# Interface edits in an antibody Fv modelled against the Cirl lectin domain

The starting design was an antibody Fv set against strands and helices of the SUEL-type lectin domain of latrophilin Cirl from Drosophila ananassae. All structures and outcomes were computed, and none was confirmed experimentally.

Target: ACEGKKLTIECDPGDVINLIRANYGRFSITICNDHGNVEWSVNCMFPKSLTVLNSRCAHKQSCSVLAATSMFGDPCPGTHKYLEAHYQCI

Starting design: VH: QVQLVQSGAEVKKPGSSVKVSCKASGYTFTDDDISWVRQAPGQGLEYLGIIALDVDGTNYNEKFKGRVTITADKSTSTAYMELSSLRSEDTAVYYCARENENYGYYRRPEYVWGQGTMVTVSS VL: DVVMTQSPLSLPVTLGQPASISCRSSQSLQANNGHHLLYWFQQRPGQSPRRLIYKASKLDSGVPDRFSGSGSGTDFTLKISRVEAEDVGVYYCMQDLYDPDTFGQGTKLEIK

Folding the sequences together gives this model.
């Protein structure tokens, strides 16, 4: 989910969310970059991204979080960020 | 039963601040987010901000340019919204609401609003 | 900010007849999981708002089944199959996909 947009995670009834990894920041210049901005950082990592997502989502069937510095922190001011999460249901 | 009970009506002068309380009961206070919405007389609804109590995060509508502060006291299960530098156009009913977007196996269907707090700003 | 435009803004209806309220958003409200984060609220005179519909089409608990929601992308509709006296009030759509949450202007439903 791009910065300013809600990320939603939902499993089928009977399953729960198991988060594998997450990052709020930027490792790709092309994701969430429709205007082709080339000056943004691609080495932008918020180390506690998985911790924040687990606080909201671990062992839940459904959760959501706003992809925003208010929820995570700002690992790279001036760079438009995105929230990436890898999860499995069970 | 889930309830949100807000503090009473306030009359304030321009330039002052108001702090509205929202006391929650009937659920574990830190499980759900508390959001704040206002409604000027005869007007529609306007979002102010939210507090995510599980992570102690807050997010505000930029329209209010830092005039809104949302806090909570977990020991009393009470959320607060403070609006500073009051203007006559801030006259409105202020509502708190419980949002439930993070749930386990069993859905909790209700989205609960407080009864509203009228804040009148006049000289 | 995502602009939510409702029509009509005033809706006089005869008891027992259907009613339909439109809501259009300036951006698609489809989230990453395919759901549309569009909600409908009812505010009866003198009361706090009450949620009727979540995720565009899902009926909230305790809401009569004469209410229904539909739509996708940017175009959404709330329908009441047979209007009853207790349905008088103002109806709002809301989105919470984009920060900040934004509401439509409201549609005032009246019995004529």
């Amino acid at each position: 989910a791009c910065e300013g947009k809600k990320l939603t995670i939902e499993c089928d009834p009977g399953d729960v969310i198991n988060l594998i990894r997450a990052n709020y920041g930027r490792f790709s210049i092309t994701i969430c970059n429709d205007h082709g901005n080339v000056e943004w950082s691609v080495n932008c990592m918020f180390p506690k991204s998985l911790t924040v997502l687990n606080s909201r989502c671990a062992h839940k069937q459904s959760c959501s979080v706003l992809a925003a510095t208010s929820m995570f922190g700002d690992p790279c001011p001036g760079t438009h960020k995105y929230l990436e999460a890898h999860y499995q249901c069970i | 039963q889930v309830q949100l009970v807000q503090s009473g009506a306030e009359v304030k002068k321009p330039g002052s601040s108001v702090k509205v309380s929202c006391k929650a009961s009937g659920y574990t206070f830190t499980d759900d987010d508390i959001s704040w919405v206002r409604q000027a007389p005869g007007q529609g609804l306007e979002y102010l901000g939210i507090i995510a109590l599980d992570v102690d995060g807050t997010n505000y509508n930029e329209k209010f340019k830092g005039r809104v502060t949302i806090t909570a006291d977990k020991s009393t299960s009470t959320a607060y919204m403070e609006l500073s530098s009051l203007r006559s156009e801030d006259t409105a009913v202020y509502y708190c609401a419980r949002e439930n977007e993070n749930y386990g196996y069993y859905r909790r269907p209700e989205y609960v609003w407080g009864q509203g707090t009228m804040v009148t700003v006049s000289s | 900010d995502v602009v939510m435009t409702q029509s009509p803004l005033s809706l006089p209806v005869t008891l027992g007849q259907p009613a339909s309220i439109s809501c259009r958003s300036s951006q698609s409200l489809q989230a990453n999981n395919g759901h549309h984060l569009l909600y409908w609220f009812q505010q009866r005179p003198g009361q706090s708002p009450r949620r009727l519909i979540y995720k565009a089409s899902k009926l909230d608990s305790g809401v009569p089944d004469r209410f229904s929601g539909s739509g996708s992308g940017t175009d959404f509709t709330l329908k009441i199959s047979r209007v009853e006296a207790e349905d008088v009030g103002v109806y709002y759509c809301m989105q919470d996909l984009y920060d900040p949450d934004t509401f439509g202007q409201g549609t005032k439903l009246e019995i004529k």

Numbering is sequential along each chain. Heavy-chain Asp33 and Asp54 formed salt bridges with target Arg56, while CDR-H3 hydrogen-bonded along target Gln61 to Ser64. Light-chain CDR-L3 paired with the backbone of target Gly4 and Lys6, and CDR-L1 reached target Thr8 and Glu10.

## Trial 1

Three edits came together: heavy-chain Ala52 to Trp, heavy-chain Asn102 to Ile and light-chain His35 to Lys. On the target, the alanine had grazed Arg56 and Met71, the asparagine had engaged Cys63 and Ser64, and the histidine had hydrogen-bonded to Glu10. The variant ranked slightly better and became the current lead. The tryptophan covered target Arg56, Leu66, Ser70 and Met71, and the lysine salt-bridged Glu10, perhaps offsetting the hydrogen bond that isoleucine could not make.

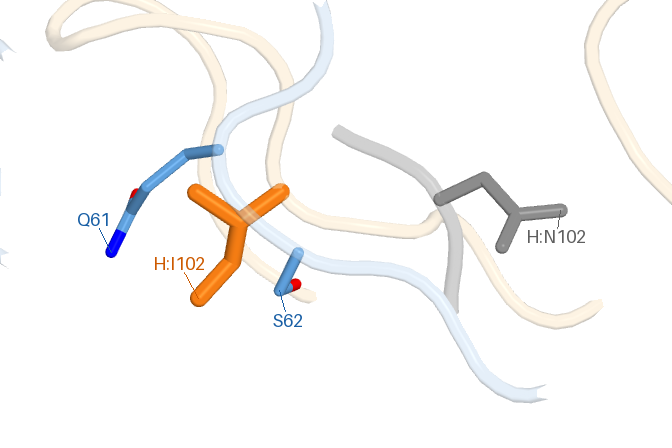
Heavy-chain Asn102 (gray) to Ile (orange), with target Gln61 and Ser62 (blue). Throughout, dashed lines are the polar contacts of just the one model drawn; the discussion ignores those that don't recur across predictions.

## Trial 2

Heavy-chain Trp52 to Val shrank the residue covering that patch. It accompanied heavy-chain Glu101 to Tyr, which had skimmed target Lys60 and Ser62 to Ser64, and light-chain Leu59 to Arg, outside the interface. The combination ranked far worse. No reliable pose emerged, so contacts could not explain why.

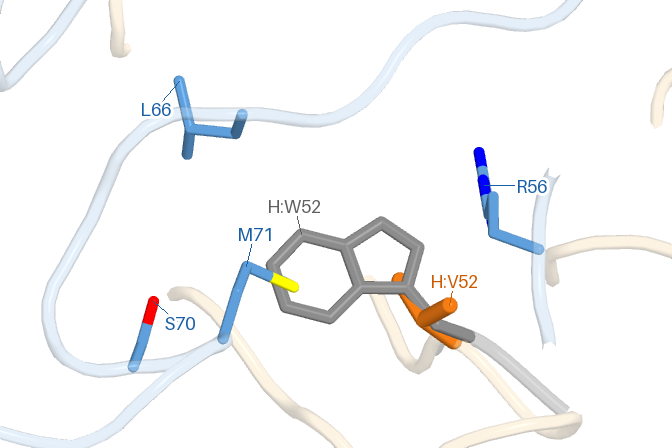
Heavy-chain Trp52 to Val, with target Arg56, Leu66, Ser70 and Met71.

## Trial 3

The heavy-chain edits were Gly57 to Ala, Ile102 to Asn and Tyr105 to Pro. The glycine had lacked steady contacts, the isoleucine had touched target Gln61, and the tyrosine target Pro13 and Gly14. The calculation favored the set, which was carried forward. Asparagine recovered its bond to the target Ser64 backbone, and proline rested on target Gly14, Val16 and Gln61. Heavy-chain Tyr103 regained backbone bonds with target Gln61 and Ser62, suggesting that restored strand pairing contributed.

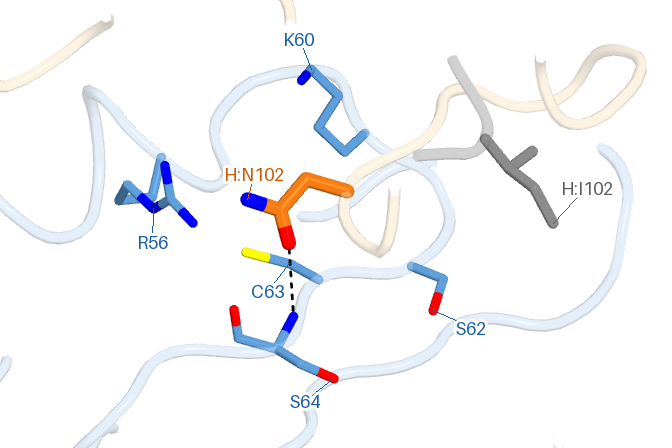
Heavy-chain Ile102 to Asn, with target Lys60, Cys63 and Ser64.

## Trial 4

Light-chain Asp96 to Gln neutralized a residue salt-bridged to target Lys6. Slightly superior by the score, this variant became the current lead. Its backbone bond to Lys6 survived, and light-chain Lys55 gained a hydrogen bond to target Ser62. The salt bridge seemed dispensable.

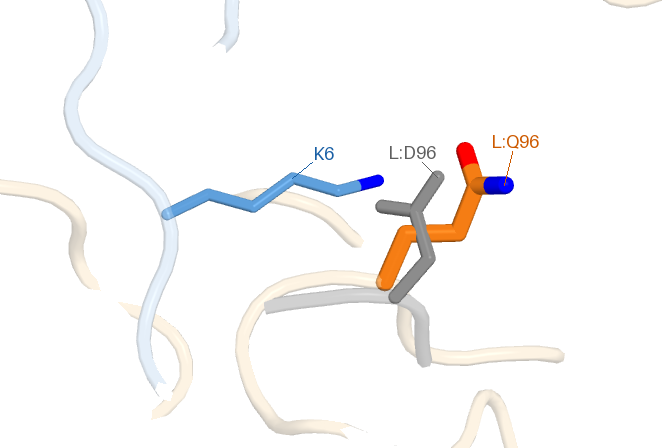
Light-chain Asp96 to Gln, with target Lys6.

## Trial 5

Heavy-chain Trp52 to Ala and Pro105 to Ser joined light-chain Tyr98 to His, at positions touching target Met71, Val16 and Lys5, respectively. The ranking barely moved, and the current lead stayed. Alanine surrendered most packing, serine bonded to the target backbone at Gly14 and Asp15, and histidine still met Lys5. New packing by heavy-chain Ala57 and Asn59 may have compensated.

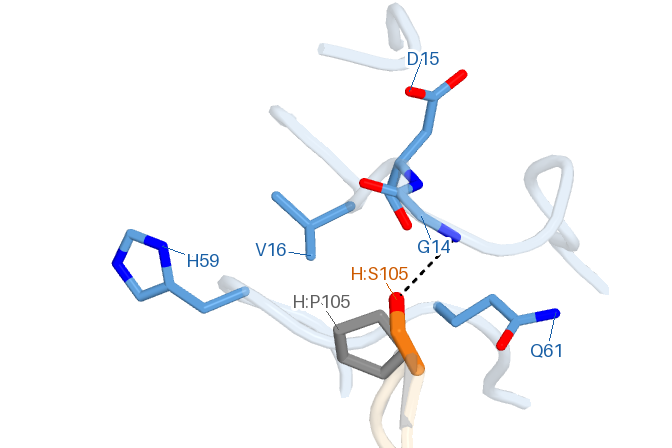
Heavy-chain Pro105 to Ser, with target Gly14, Asp15 and Val16.

## Trial 6

Heavy-chain Trp52 to Tyr and Asn102 to Ser, with light-chain Gln96 to Asp, altered contacts at the target's Met71 patch, Ser64 and Lys6, respectively. The set was disfavored. Although the Lys6 salt bridge returned, tyrosine missed target Leu66 and Ser70, and serine bonded to the backbone of target Arg56 instead of Ser64. No single cause was isolated.

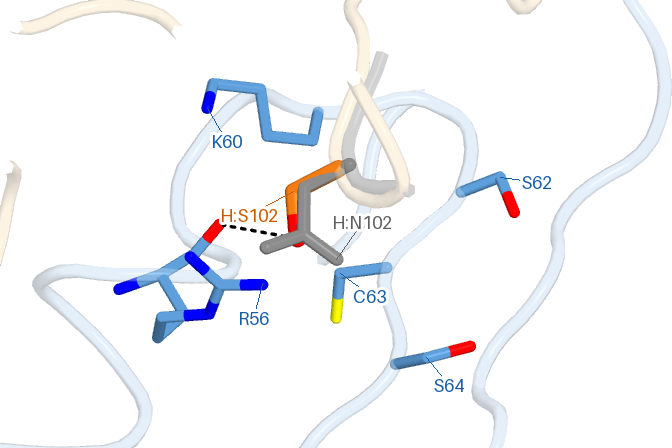
Heavy-chain Asn102 to Ser, with target Arg56, Cys63 and Ser64.

## Trial 7

Heavy-chain Tyr103 to His changed a backbone partner of target Gln61 and Ser62. Light-chain Asn33 to Gln and Leu37 to Asp changed a partner of target Thr8 and Glu10, and one of Lys6. Together they were expected to hurt. Histidine preserved the pairing, but glutamine lost contact. Aspartate salt-bridged target Lys6, which now lay near light-chain Lys55, so repulsion and lost CDR-L1 contacts were both plausible costs.

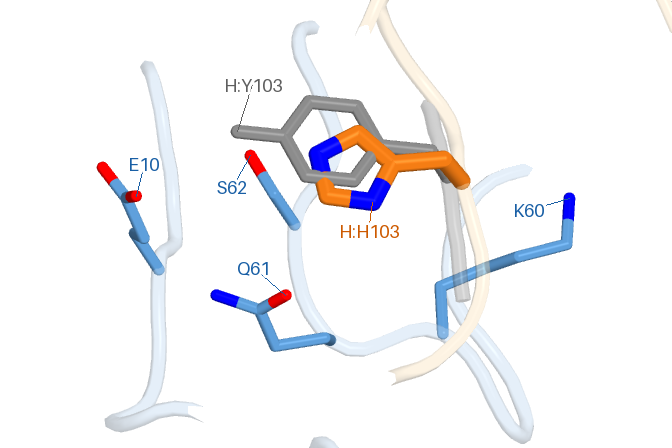
Heavy-chain Tyr103 to His, with target Gln61 and Ser62.

## Trial 8

Heavy-chain Trp52 to Val and Gly104 to Pro accompanied light-chain Tyr98 to His. The aromatics had met the target's Met71 patch and Lys5, and glycine had brushed target His59 to Gln61. The variant ranked about level and was not kept. Valine retained target Arg56 and Met71, while heavy-chain Asn59 reached target Leu66, possibly standing in for the ring.

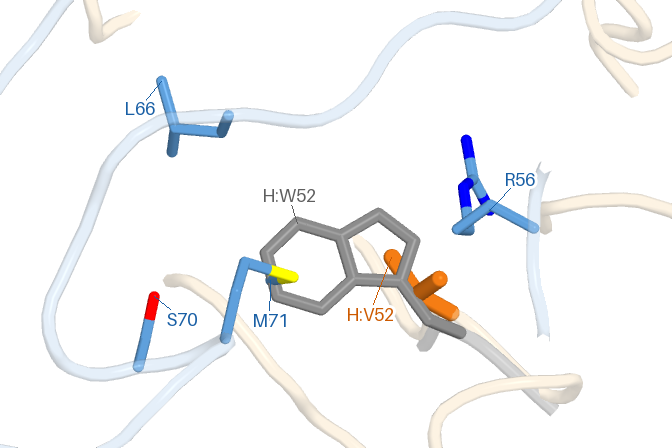
Heavy-chain Trp52 to Val, with target Arg56, Leu66 and Met71.

## Trial 9

Heavy-chain Val55 to Ile enlarged a residue lying against target Arg56. The calculation was essentially indifferent, leaving the current lead in place. Isoleucine also reached target Val52 and Met71, but this extra nonpolar contact apparently added little.

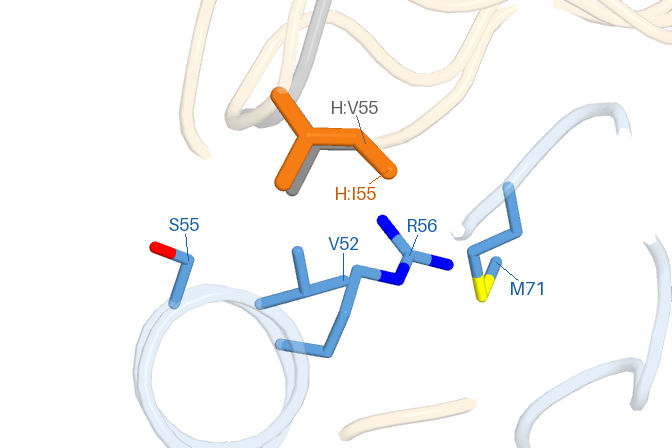
Heavy-chain Val55 to Ile, with target Val52, Arg56 and Met71.

## Trial 10

Heavy-chain Tyr111 to Val removed a ring with no stable target contact. It ranked about the same and was dropped. Valine was equally disengaged, as befitted a position outside the interface.

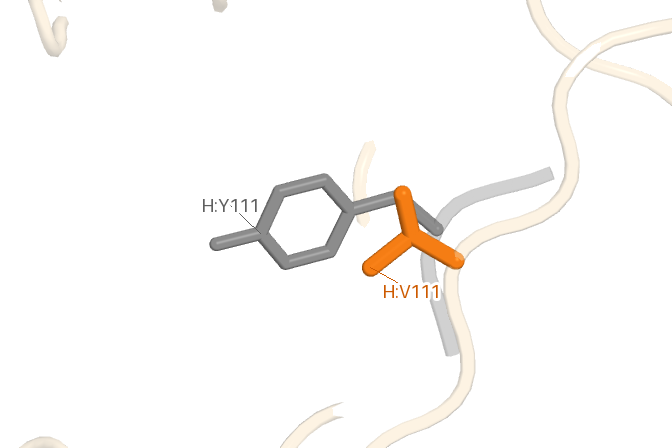
Heavy-chain Tyr111 to Val, with no target residue near enough to draw.

## Trial 11

Heavy-chain Gly104 to Pro, at the fringe of target His59 to Gln61, was tried alone. Expected neither to help nor to hurt, it was not adopted. Contact remained marginal, suggesting that the loop tolerated stiffening without profiting from it.

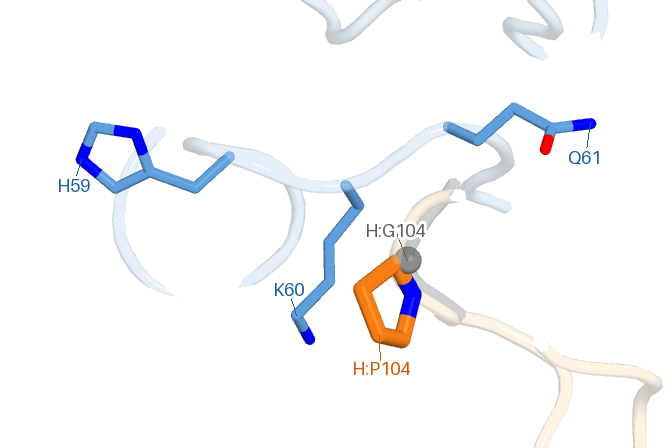
Heavy-chain Gly104 to Pro, with target His59, Lys60 and Gln61.

## Trial 12

Heavy-chain Asp54 to Gln and Pro105 to Thr, with light-chain Asn33 to Ser, replaced partners of target Arg56, Val16 and Glu10, respectively. The result was comparable to the current lead, which stood. Glutamine hydrogen-bonded to Arg56 in place of the salt bridge, and serine kept only target Thr8. Threonine's bond to the target Asp15 backbone may have balanced these losses.

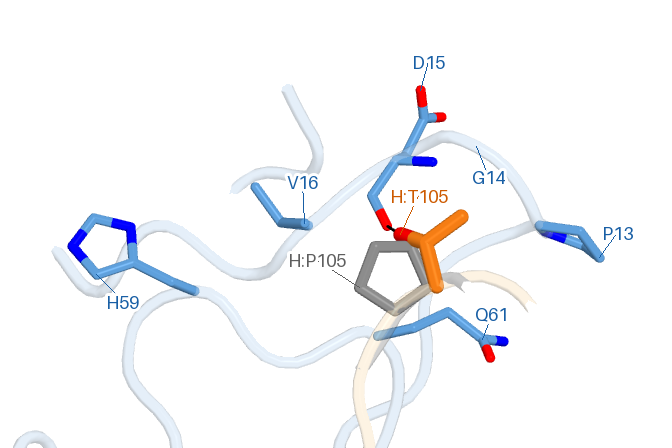
Heavy-chain Pro105 to Thr, with target Gly14, Asp15 and Val16.

## Trial 13

Heavy-chain Tyr103 to Asp and Pro105 to Arg changed two neighbours of target Gln61, while light-chain Lys58 to Asn lay off the interface. The score hardly distinguished the variant, and it was set aside. Aspartate kept the Gln61 backbone pairing, and arginine bonded to the target His59 backbone. Heavy-chain Asn102 lost target Ser64 but paired with Ser62, suggesting an alternative fit along the strand.

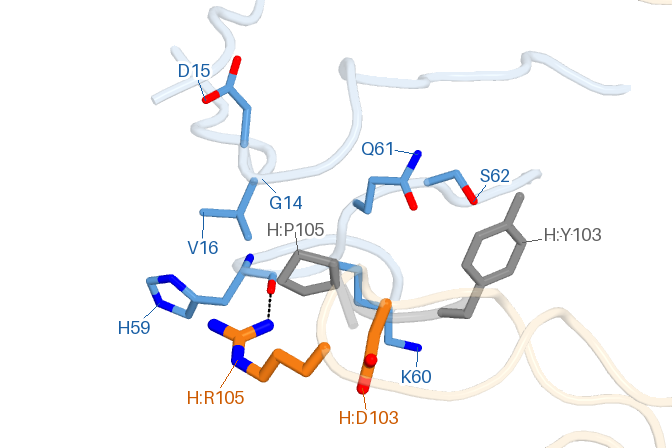
Heavy-chain Tyr103 to Asp and Pro105 to Arg, with target His59 to Ser62.

## Trial 14

Heavy-chain Tyr103 to Gln and Gly104 to Trp, both beside target Gln61, came with light-chain Leu37 to Lys, which had leaned on target Lys6. Neither favored nor disfavored, they were not retained. Tryptophan lay against target His59 and Lys60, and lysine bonded to target Ser64. Glutamine maintained the backbone pairing, which probably mattered more than the ring it replaced.

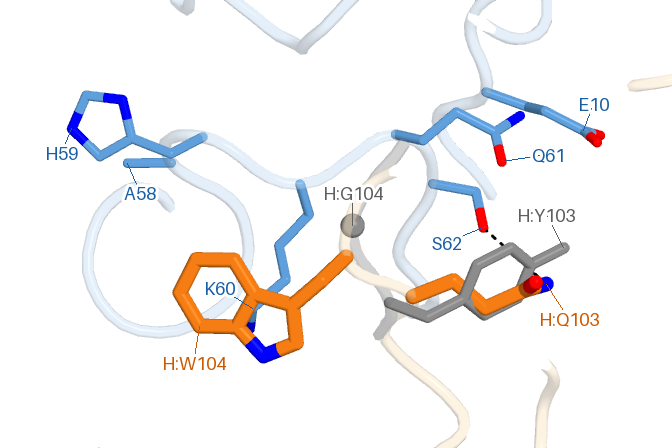
Heavy-chain Tyr103 to Gln and Gly104 to Trp, with target His59 to Ser62.

## Trial 15

Heavy-chain Trp52 to Val, on the target's Met71 patch, was combined with light-chain Gln30 to Val and Leu59 to Arg, neither previously in steady contact. The design was inferior by the score. The heavy-chain valine packed as in trial 8, hinting at an indirect cost from the light-chain edits, which still made no steady contact.

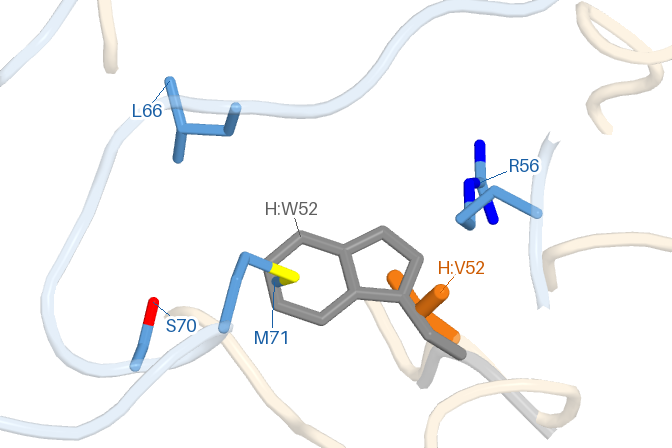
Heavy-chain Trp52 to Val, with target Arg56, Leu66, Ser70 and Met71.

## Trial 16

Heavy-chain Asp54 to Gln and Tyr106 to Ser joined light-chain Asn33 to Arg. On the target, the originals had respectively salt-bridged Arg56, grazed Gly14 and engaged Thr8 and Glu10. This set ranked slightly worse. Glutamine hydrogen-bonded to Arg56, serine disengaged, and arginine reached the Glu10 backbone. Light-chain Lys35 lost its salt bridge to target Glu10, a possible source of the penalty.

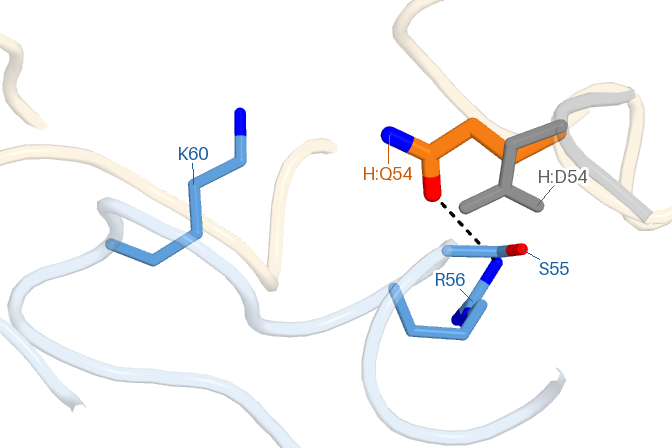
Heavy-chain Asp54 to Gln, with target Ser55, Arg56 and Lys60.

## Trial 17

Light-chain Leu97 to Val shortened a residue that touched target Lys5 and paired with the Lys6 backbone. The ranking was practically unchanged, and the edit was left out. Valine preserved both interactions, so the extra carbon seemed unnecessary.

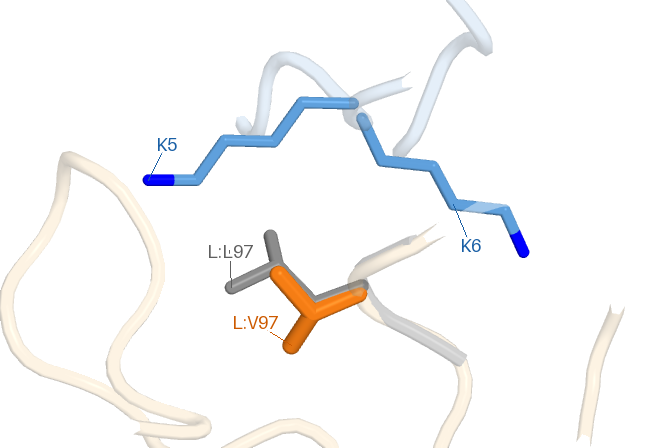
Light-chain Leu97 to Val, with target Lys5 and Lys6.

## Final design and target preferences

The best design came from trial 4. It carried heavy-chain Trp52, Ala57 and Pro105 with light-chain Lys35 and Gln96, and ranked far better than the start. Its predicted interface was moderately confident.

Final design: VH: QVQLVQSGAEVKKPGSSVKVSCKASGYTFTDDDISWVRQAPGQGLEYLGIIWLDVDATNYNEKFKGRVTITADKSTSTAYMELSSLRSEDTAVYYCARENENYGPYRRPEYVWGQGTMVTVSS VL: DVVMTQSPLSLPVTLGQPASISCRSSQSLQANNGKHLLYWFQQRPGQSPRRLIYKASKLDSGVPDRFSGSGSGTDFTLKISRVEAEDVGVYYCMQQLYDPDTFGQGTKLEIK

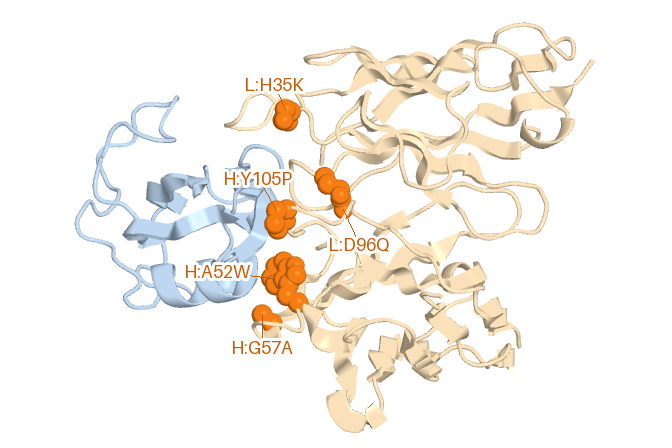
The final complex, with the target pale blue, the binder pale orange and side chains differing from the start as orange spheres.

On the heavy chain, the predictions favored pairing along target Gln61 to Ser64, with Asn at position 102 and backbone bonds from position 103, where several side chains fitted. Asp33 and Asp54 complemented target Arg56, although the latter's charge was not always needed. Trp52 covered the target's Met71 patch most fully, but smaller residues sometimes ranked level when neighbours filled in. Heavy-chain positions 104 and 105 were permissive.

On the light chain, the predictions favored Lys35, Lys55 and a small polar residue at 33 around target Thr8 and Glu10, neutral Gln96 by a slight margin, and CDR-L3 backbone pairing with target Gly4 and Lys6. Disfavored combinations included light-chain Gln33, Arg33, Asp37 or Arg59, and heavy-chain Tyr101 or Ser102. None of these was tested alone, so the case for avoiding them remained provisional.